A site that mixes exposed nonpolar side chains with charged ones sets a binder two chemical tasks: covering the greasy surface, and replacing the water it strips from polar groups. The target here, a DUF1801 domain-containing protein from a Planctomycetaceae bacterium, presented such a mixture to a nanobody. All structures and effects on binding came from computation, with no experiment behind them.

Target sequence: MPTKKRPVKSAASEQPKRCEHDDSAAVSKYLEETDHPMKSVMESIRSAIVKSDRRITEGIKWNSPSFYLCGWFATMNLRSKESIVLVLHHGAKVKKESRLSETINDPSKLLKWLAADRATITFTSAEDFTKRRKALIAVIKQWADYQFASAQQV

Starting nanobody: QVQLQESGGGSVQAGGSLRLSCVASGSVSSISLEDWYRQAPGKQRELVAGIFSTGIIFYGDFVKGRFTISRDNAKNTVYLQMDSLKPEDTAVYYCAAQTFSRDSTDYFYWGHGTQVTVSS

Computed backbone of the complex, before any changes:
């Protein structure tokens, strides 16, 4: 018999596996109001990330479109008008003991690692995004799984 | 629809080993996560281990290296190798599967469970 939810222990011994934070309306409003030349690429990145995994939600964090799964793990850096930098991370503070950089399989070398738990991807055009879309989705799925697995260790 | 069938349970003396299997059938390509849970009499169900289709693995804190989860993609089978078994590992062990696709109306599936009994 199919069920609608993950089997969980009683409320006294378990917390929901998914942290509830979803503010898609705020992200949509942000994108409607932004005057960034690559707005359509921003929407394409957003859609690809959210559609890849139903556990992922979105909102505004650090005054930027950001993605959440039991913690914020990805944020768009929109300072350049010539590119969009997607920052993948594990929250605001760098976790030096993280094994994230050792766990992610990235055969196309999509990621530029900045620390053990954060990396960037720079998209310079719609064509660039389209060419690297599958690699992005593959990395996001692994990052999301790592984020979830880390939350189970708390 | 996904169907899960556990096997490999049984009785063993403390310090022994068992290997549980969970065979998945049906829409198996949609599975994003397979995990094992256990429930002892009078206790709440608890997570034992999980393996994502991406290959990432996690374990419950009580496992402490005694159990190993693995997957044979050709057989659509997830294994739980349980070593150094203790009487407190006595429980019914359940296989579960989840899909993360937004296309599915049902995203969680349970097996029927297999009994593991560890005698002192």
């Amino acid at each position: 018999m199919p069920t609608k939810k993950r089997p969980v222990k009683s409320a006294a011994s378990e917390q929901p596996k998914r942290c509830e934070h979803d503010d898609s309306a705020a992200v949509s409003k942000y994108l409607e109001e932004t005057d960034h030349p690559m707005k359509s690429v921003m929407e394409s990145i957003r859609s690809a990330i959210v559609k890849s995994d139903r556990r992922i939600t979105e909102g505004i964090k650090w005054n930027s479109p950001s993605f959440y799964l039991c913690g914020w793990f990805a944020t768009m850096n929109l300072r350049s008008k010539e590119s969009i930098v997607l920052v993948l991370h594990h929250g605001a503070k760098v976790k030096k003991e993280s094994r994230l950089s050792e766990t992610i399989n990235d055969p196309s070398k999509l990621l530029k690692w900045l620390a053990a738990d954060r990396a960037t991807i720079t998209f310079t055009s719609a064509e660039d995004f389209t060419k690297r879309r599958k690699a992005l989705i593959a990395v996001i799925k692994q990052w999301a799984d790592y984020q979830f697995a880390s939350a189970q260790q708390v | 629809q996904v169907q899960l069938q556990e096997s490999g349970g049984g009785s063993v003396q403390a310090g022994g080993s068992l290997r549980l299997s969970c065979v998945a059938s049906g829409s198996v390509s949609s599975i994003s996560l397979e995990d094992w849970y256990r429930q002892a009499p009078g206790k709440q169900r608890e997570l034992v281990a999980g393996i994502f289709s991406t290959g990432i693995i996690f374990y419950g804190d009580f496992v402490k290296g005694r159990f190993t989860i693995s997957r044979d993609n050709a057989k659509n089978t997830v294994y739980l190798q349980m070593d150094s078994l203790k009487p407190e590992d006595t429980a019914v062990y359940y296989c579960a599967a989840q899909t993360f696709s937004r296309d599915s109306t049902d995203y969680f599936y349970w097996g029927h469970g297999t009994q593991v009994t560890v005698s002192s």

Numbering runs sequentially along each chain, without an antibody scheme. The nanobody's CDR2 lay against helical surface around target Asp145 and Phe148, while CDR3 met the loop bearing target Arg54 and the N-terminal segment. Every substitution was in the nanobody, and each mutant was compared with the parent sequence, the best design so far.

The first mutant combined E34M, at a CDR1 glutamate without steady target contact, and F108Y, at a CDR3 ring resting on target Arg6. It was predicted to bind worse. No reliable pose emerged, so neither the lost charge nor the added hydroxyl could be blamed.

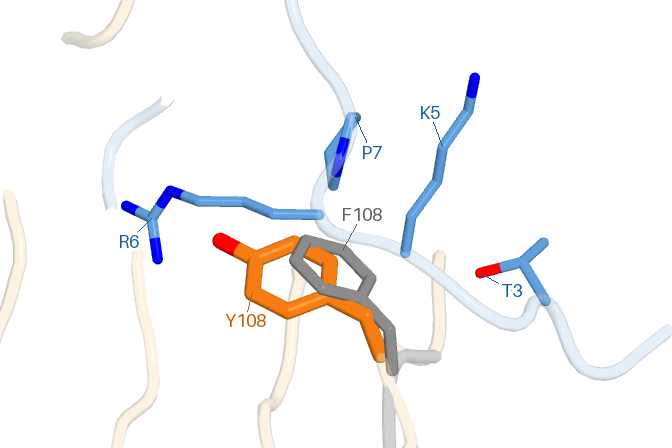
F108Y overlaid on the parent pose near target Lys5, Arg6 and Pro7, with the old side chain gray, the new one orange and target residues blue. The close-ups each come from a single predicted structure, whose polar contacts are dashed; the text follows the consensus of the predictions, so the two can differ.

Next came T54I, D103T and Y109G. Only Thr54 had steady contacts, touching target Lys141 and Gln142 and hydrogen bonding to Asp145. Predicted binding was worse, and the pose was uncertain. Isoleucine cannot replace threonine's hydroxyl, a plausible cost, although glycine might also have loosened CDR3.

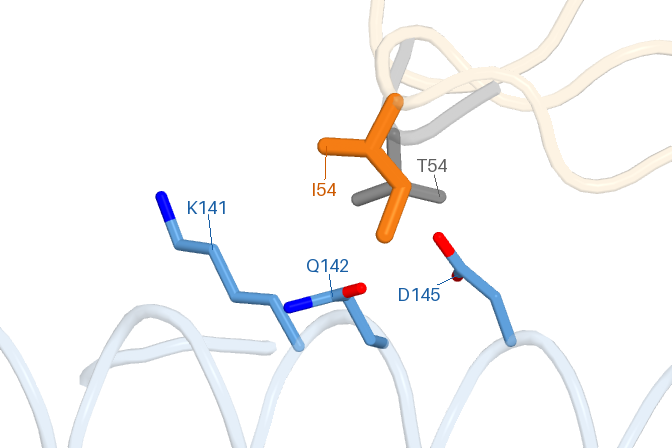
T54I overlaid on the parent pose beside target Lys141, Gln142 and Asp145.

F52S and F108H replaced two phenylalanines, the first lying against target Asp145 and Phe148, the second against Arg6. This mutant was predicted to bind worse and could not be placed with confidence. Both substitutions traded nonpolar surface for polarity, perhaps weakening the packing.

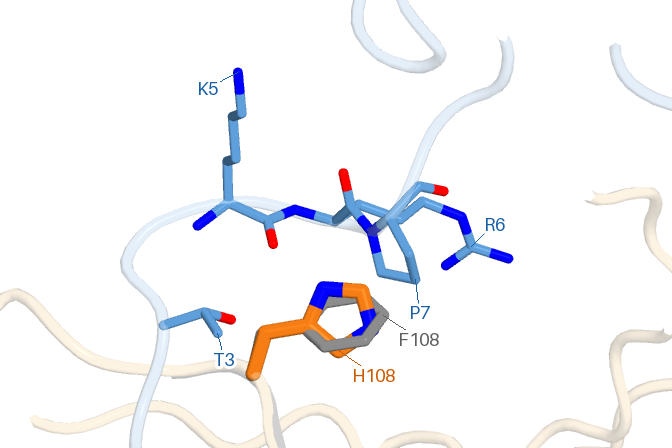
F108H overlaid on the parent pose near target Lys5, Arg6 and Pro7.

F52L changed the same ring beside target Phe148, together with S101T, where the serine hydrogen bonded through backbone to target Arg54. The prediction was for worse binding, without a dependable pose. Leucine is hydrophobic but lacks a flat face, so shape may have mattered, as might threonine's branching.

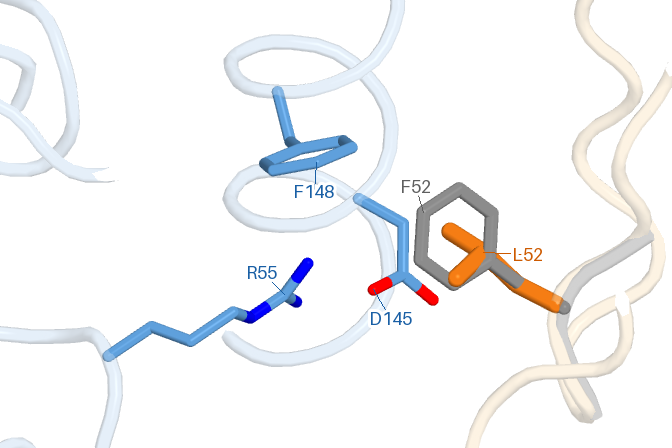
F52L overlaid on the parent pose beside target Arg55, Asp145 and Phe148.

F52H put an imidazole at that contact with target Asp145 and Phe148, while Y109M replaced a tyrosine with no steady partner. The pair was predicted to bind worse, and its placement was unresolved. A smaller, more polar ring may have covered the helix less well.

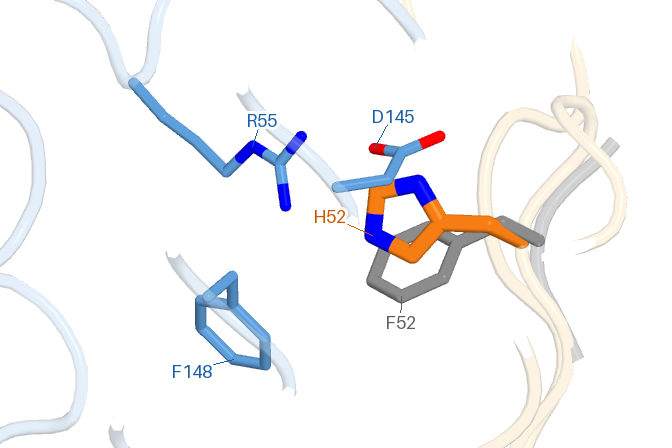
F52H overlaid on the parent pose beside target Arg55, Asp145 and Phe148.

F52N and F108W exchanged the ring near target Phe148 for an amide and enlarged the one on target Arg6. Worse binding was predicted, again with no trustworthy pose. The replacements together suggested a preference for Phe52, though none was tested alone.

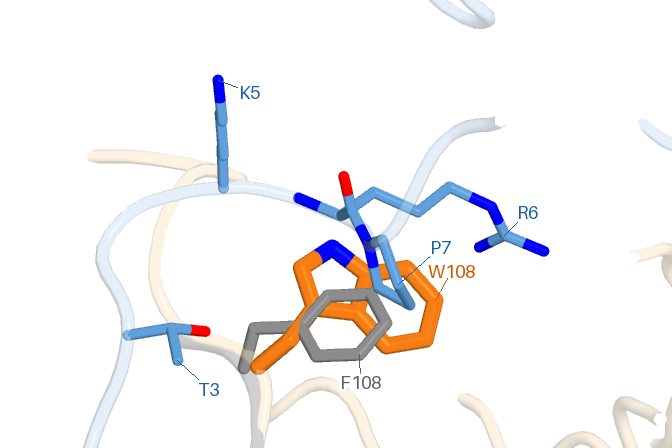
F108W overlaid on the parent pose near target Lys5, Arg6 and Pro7.

D106E lengthened an acid that grazed target Thr3, and Y107W enlarged a ring lying on target Lys4 and Arg54. The mutant was predicted to bind about equally well and was not kept. Glu106 brushed target Lys5, while Trp107 met Pro2 and Arg54. Either ring could apparently serve beside the arginine.

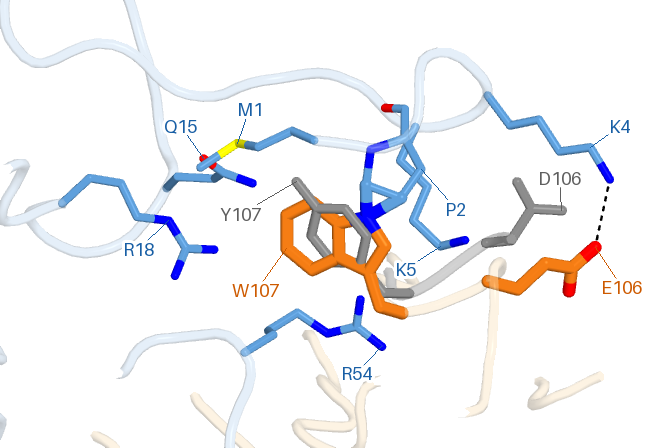
Y107W and D106E among target residues including Pro2, Lys4, Lys5 and Arg54.

T54A, F58Y and F100T reached across the interface. Thr54 bonded to target Asp145, and Phe58 covered target Phe148, Ala149 and Gln152. Phe100 lay on target Asp53 and Arg55, with backbone hydrogen bonds to Arg54. This combination was predicted to bind worse and gave no credible pose. Losing a hydroxyl bond and a large packing surface together may have been too costly.

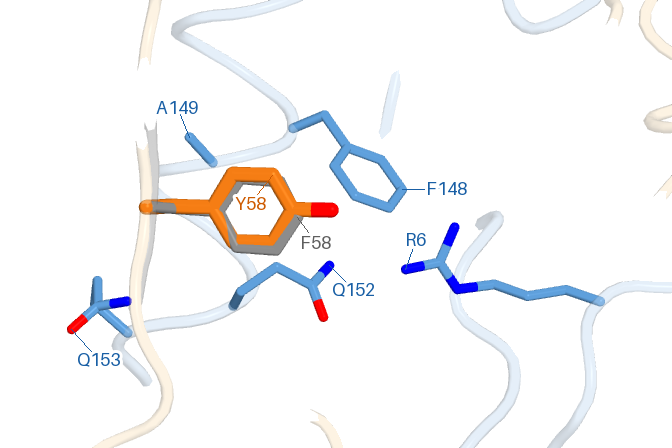
F58Y overlaid on the parent pose near target Phe148, Ala149 and Gln152.

F100I, S104Y and F108Y altered, respectively, the ring on target Asp53 and Arg55, a serine bonded through backbone to Arg54, and the ring on Arg6. Binding was predicted to be worse, with the arrangement left uncertain. Added branching and bulk might have distorted CDR3.

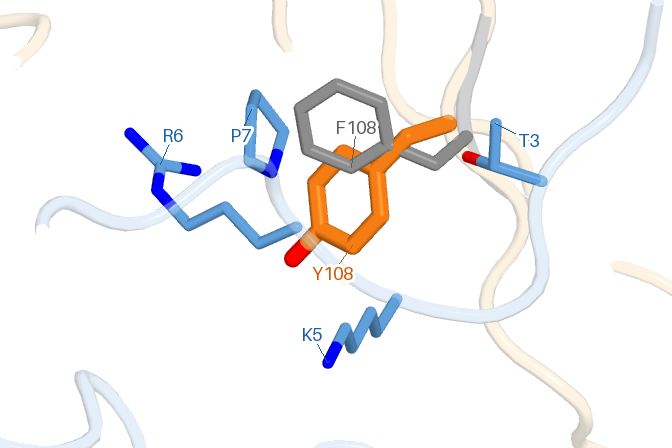
F108Y overlaid on the parent pose near target Thr3, Lys5, Arg6 and Pro7.

Y59R and F108R introduced arginines where Tyr59 had a backbone hydrogen bond to target Gln153 and Phe108 touched target Arg6. The mutant was predicted to bind worse, and no pose was convincing. Repulsion between Arg108 and the target's basic N-terminus was one possible cause.

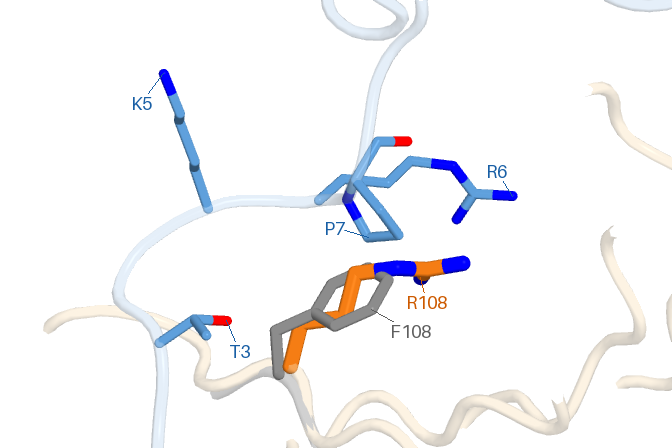
F108R overlaid on the parent pose near target Lys5, Arg6 and Pro7.

T99N replaced a threonine in slight contact with target Arg54, and Y107F removed the hydroxyl from the ring on target Lys4 and Arg54. This mutant was predicted to bind better and became the parent sequence. In a shifted pose, Asn99 gained a backbone hydrogen bond to Arg54, and Phe107 lay against Arg6 and Arg54. The added bond may have helped, but the two substitutions were not separated.

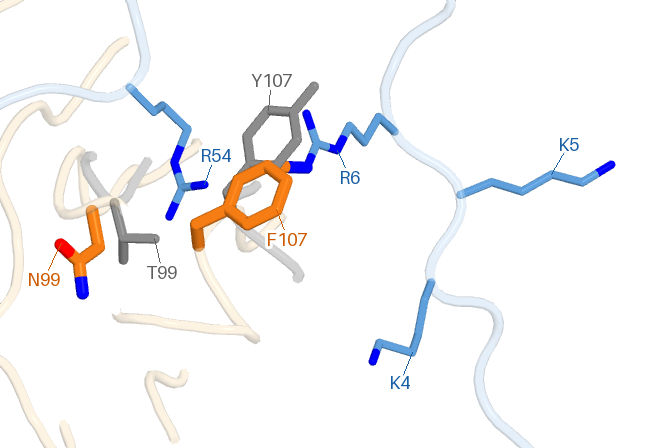
Y107F and T99N beside target Lys4, Lys5, Arg6 and Arg54.

F58Y, Y59R and S104N followed. Phe58 covered target Phe148, Ala149 and Gln152, Tyr59 now only skimmed Gln152 and Gln153, and Ser104 bonded through backbone to target Arg54. Together they were predicted to bind worse. The pose moved, yet Tyr58 and Asn104 kept those contacts and Arg59 made a backbone hydrogen bond to Gln153. The contacts did not explain the decline.

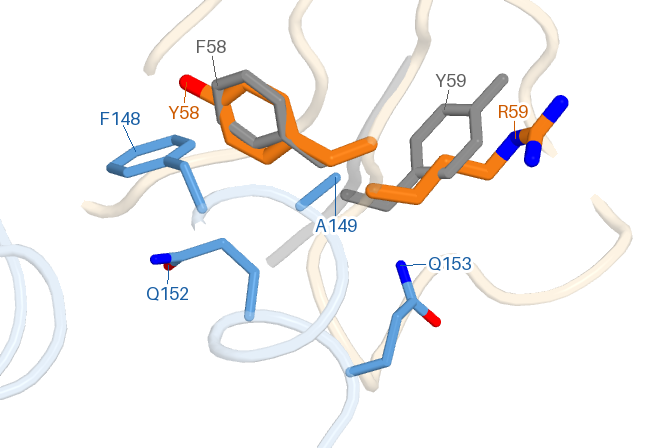
F58Y and Y59R beside target Phe148, Ala149, Gln152 and Gln153.

L33S changed a CDR1 leucine lacking steady target contact, and S101A a serine with a backbone hydrogen bond to target Arg54. Better binding was predicted, and both were carried forward. Ser33 still had no steady partner, and Ala101 kept the bond, so the serine's hydroxyl appeared dispensable. The gain had no evident source in the contacts.

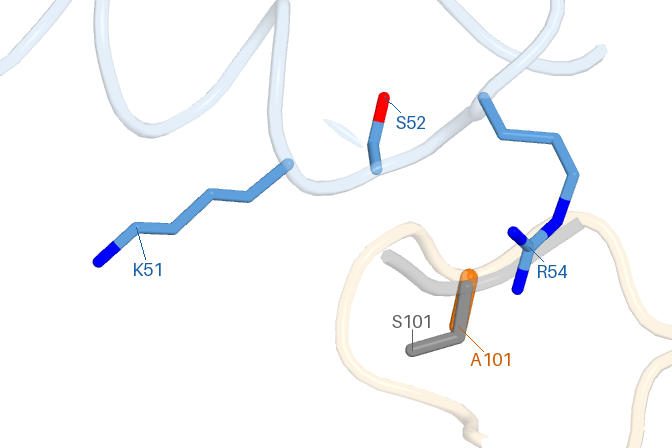
S101A beside target Lys51, Ser52 and Arg54.

F100N and F108A removed the ring on target Asp53 and Arg55 and the ring now on target Pro7. The mutant was predicted to bind worse. Neither new residue held a steady contact, and the main-chain bond from position 100 to Arg54 disappeared. As the pose shifted, nanobody Phe52 and Phe58 left target Phe148, while Phe52 and framework Leu47 met target Ala149. The CDR3 rings may therefore have helped position CDR2 as well.

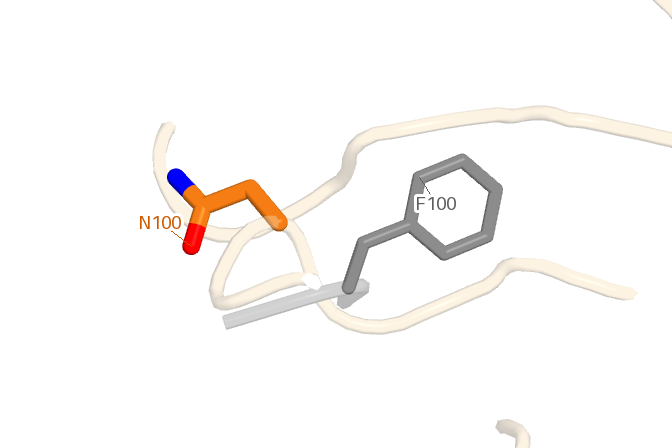
F100N, with the parent nanobody overlaid on the new pose and no target residue near enough to draw.

S29D and S32D placed acids at CDR1 serines without steady contacts, while F107Y restored the hydroxyl to the ring on target Arg6 and Arg54. This mutant was predicted to bind better and became the parent sequence. Asp32 formed a salt bridge with target Lys141, Asp29 found no steady partner, and Tyr107 kept the Arg54 contact. The new charge pair was the likeliest contributor, though it was not isolated.

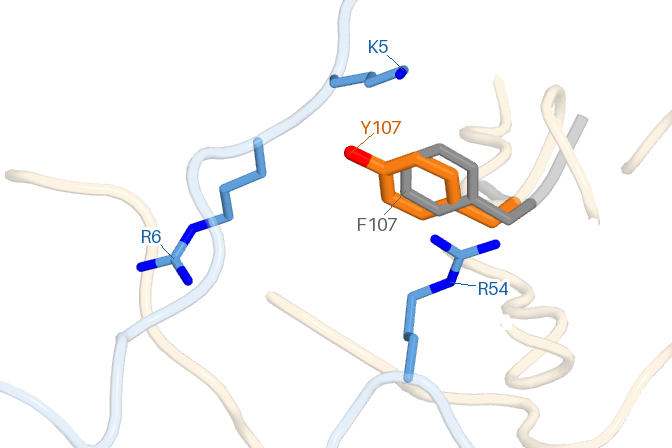
F107Y beside target Lys5, Arg6 and Arg54.

T105D altered a threonine with no steady partner, and F108T a ring that by now just grazed target Lys5. Predicted binding was worse. Asp105 made no steady contact, Thr108 brushed target Val8 and Ser13, and nanobody Ile56 lost its packing on target Gln142. That distant loss suggested an indirect effect, perhaps through CDR3's shape.

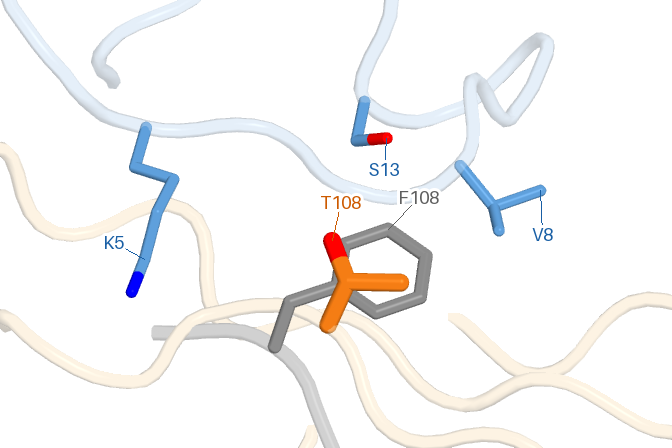
F108T near target Lys5, Val8 and Ser13.

E34T and D106K changed two acids, neither in steady contact with the target. Binding was predicted to be about the same, so the parent sequence stayed. The new residues also lacked steady contacts, but the pose moved. Nanobody Gln98 gained a hydrogen bond to target Arg54, while Ala101 and Ser104 lost theirs and Arg102 lost its bond to target Asp53. Gains and losses may have offset each other.

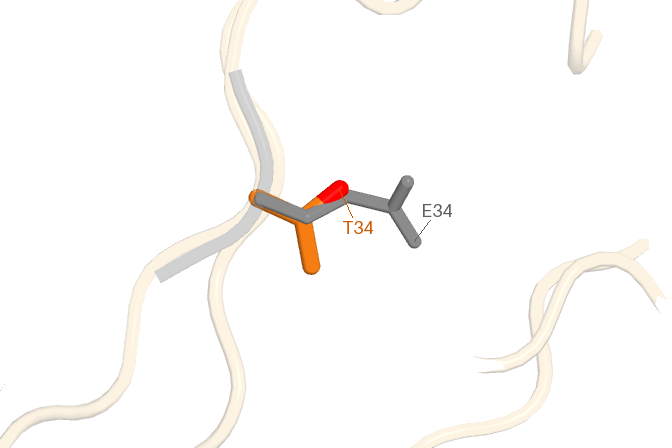
E34T, with no target residue near enough to draw.

The best design carried S29D, S32D, L33S, T99N and S101A, with Tyr107 restored. It was predicted to bind far better than the start, with a confidently modelled interface.

Final nanobody: QVQLQESGGGSVQAGGSLRLSCVASGSVDSIDSEDWYRQAPGKQRELVAGIFSTGIIFYGDFVKGRFTISRDNAKNTVYLQMDSLKPEDTAVYYCAAQNFARDSTDYFYWGHGTQVTVSS

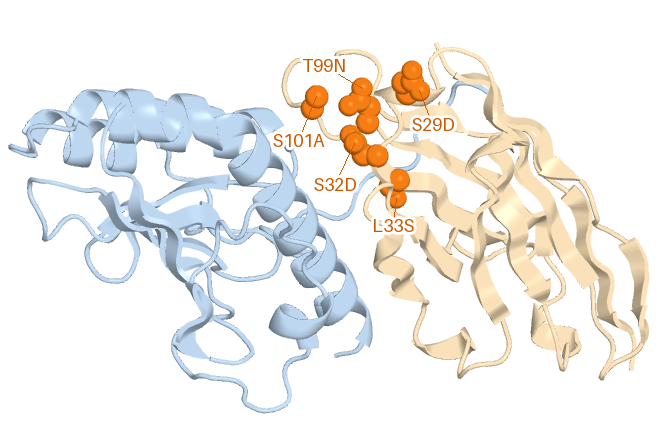
The final complex, with the target pale blue, the nanobody pale orange and side chains that differ from the start as orange spheres.

On the target's helical face, the predictions favored nonpolar cover edged with polar partners. Nanobody Phe52 and Phe58 flanked target Phe148, and nanobody Ile56 packed against target Thr103, Gln142, Asp145 and Tyr146. Thr54 supplied a hydroxyl for target Asp145, and Asp32 an acid for target Lys141.

At the target's loop, they favored a CDR3 that hydrogen bonded through backbone to Arg54 from positions 100, 101 and 104, with small side chains at the latter two. Nanobody Phe100 covered target Asp53 and Arg55, an aromatic ring at 107 lay on Arg54, and Arg102 bonded to the backbone of target Val50, Asp53 and Ile56.

The predictions argued against replacing nanobody Phe52, Thr54, Phe58, Phe100 or Phe108, and against arginine at 59. Each was changed only alongside other substitutions, so these cautions remained inferences.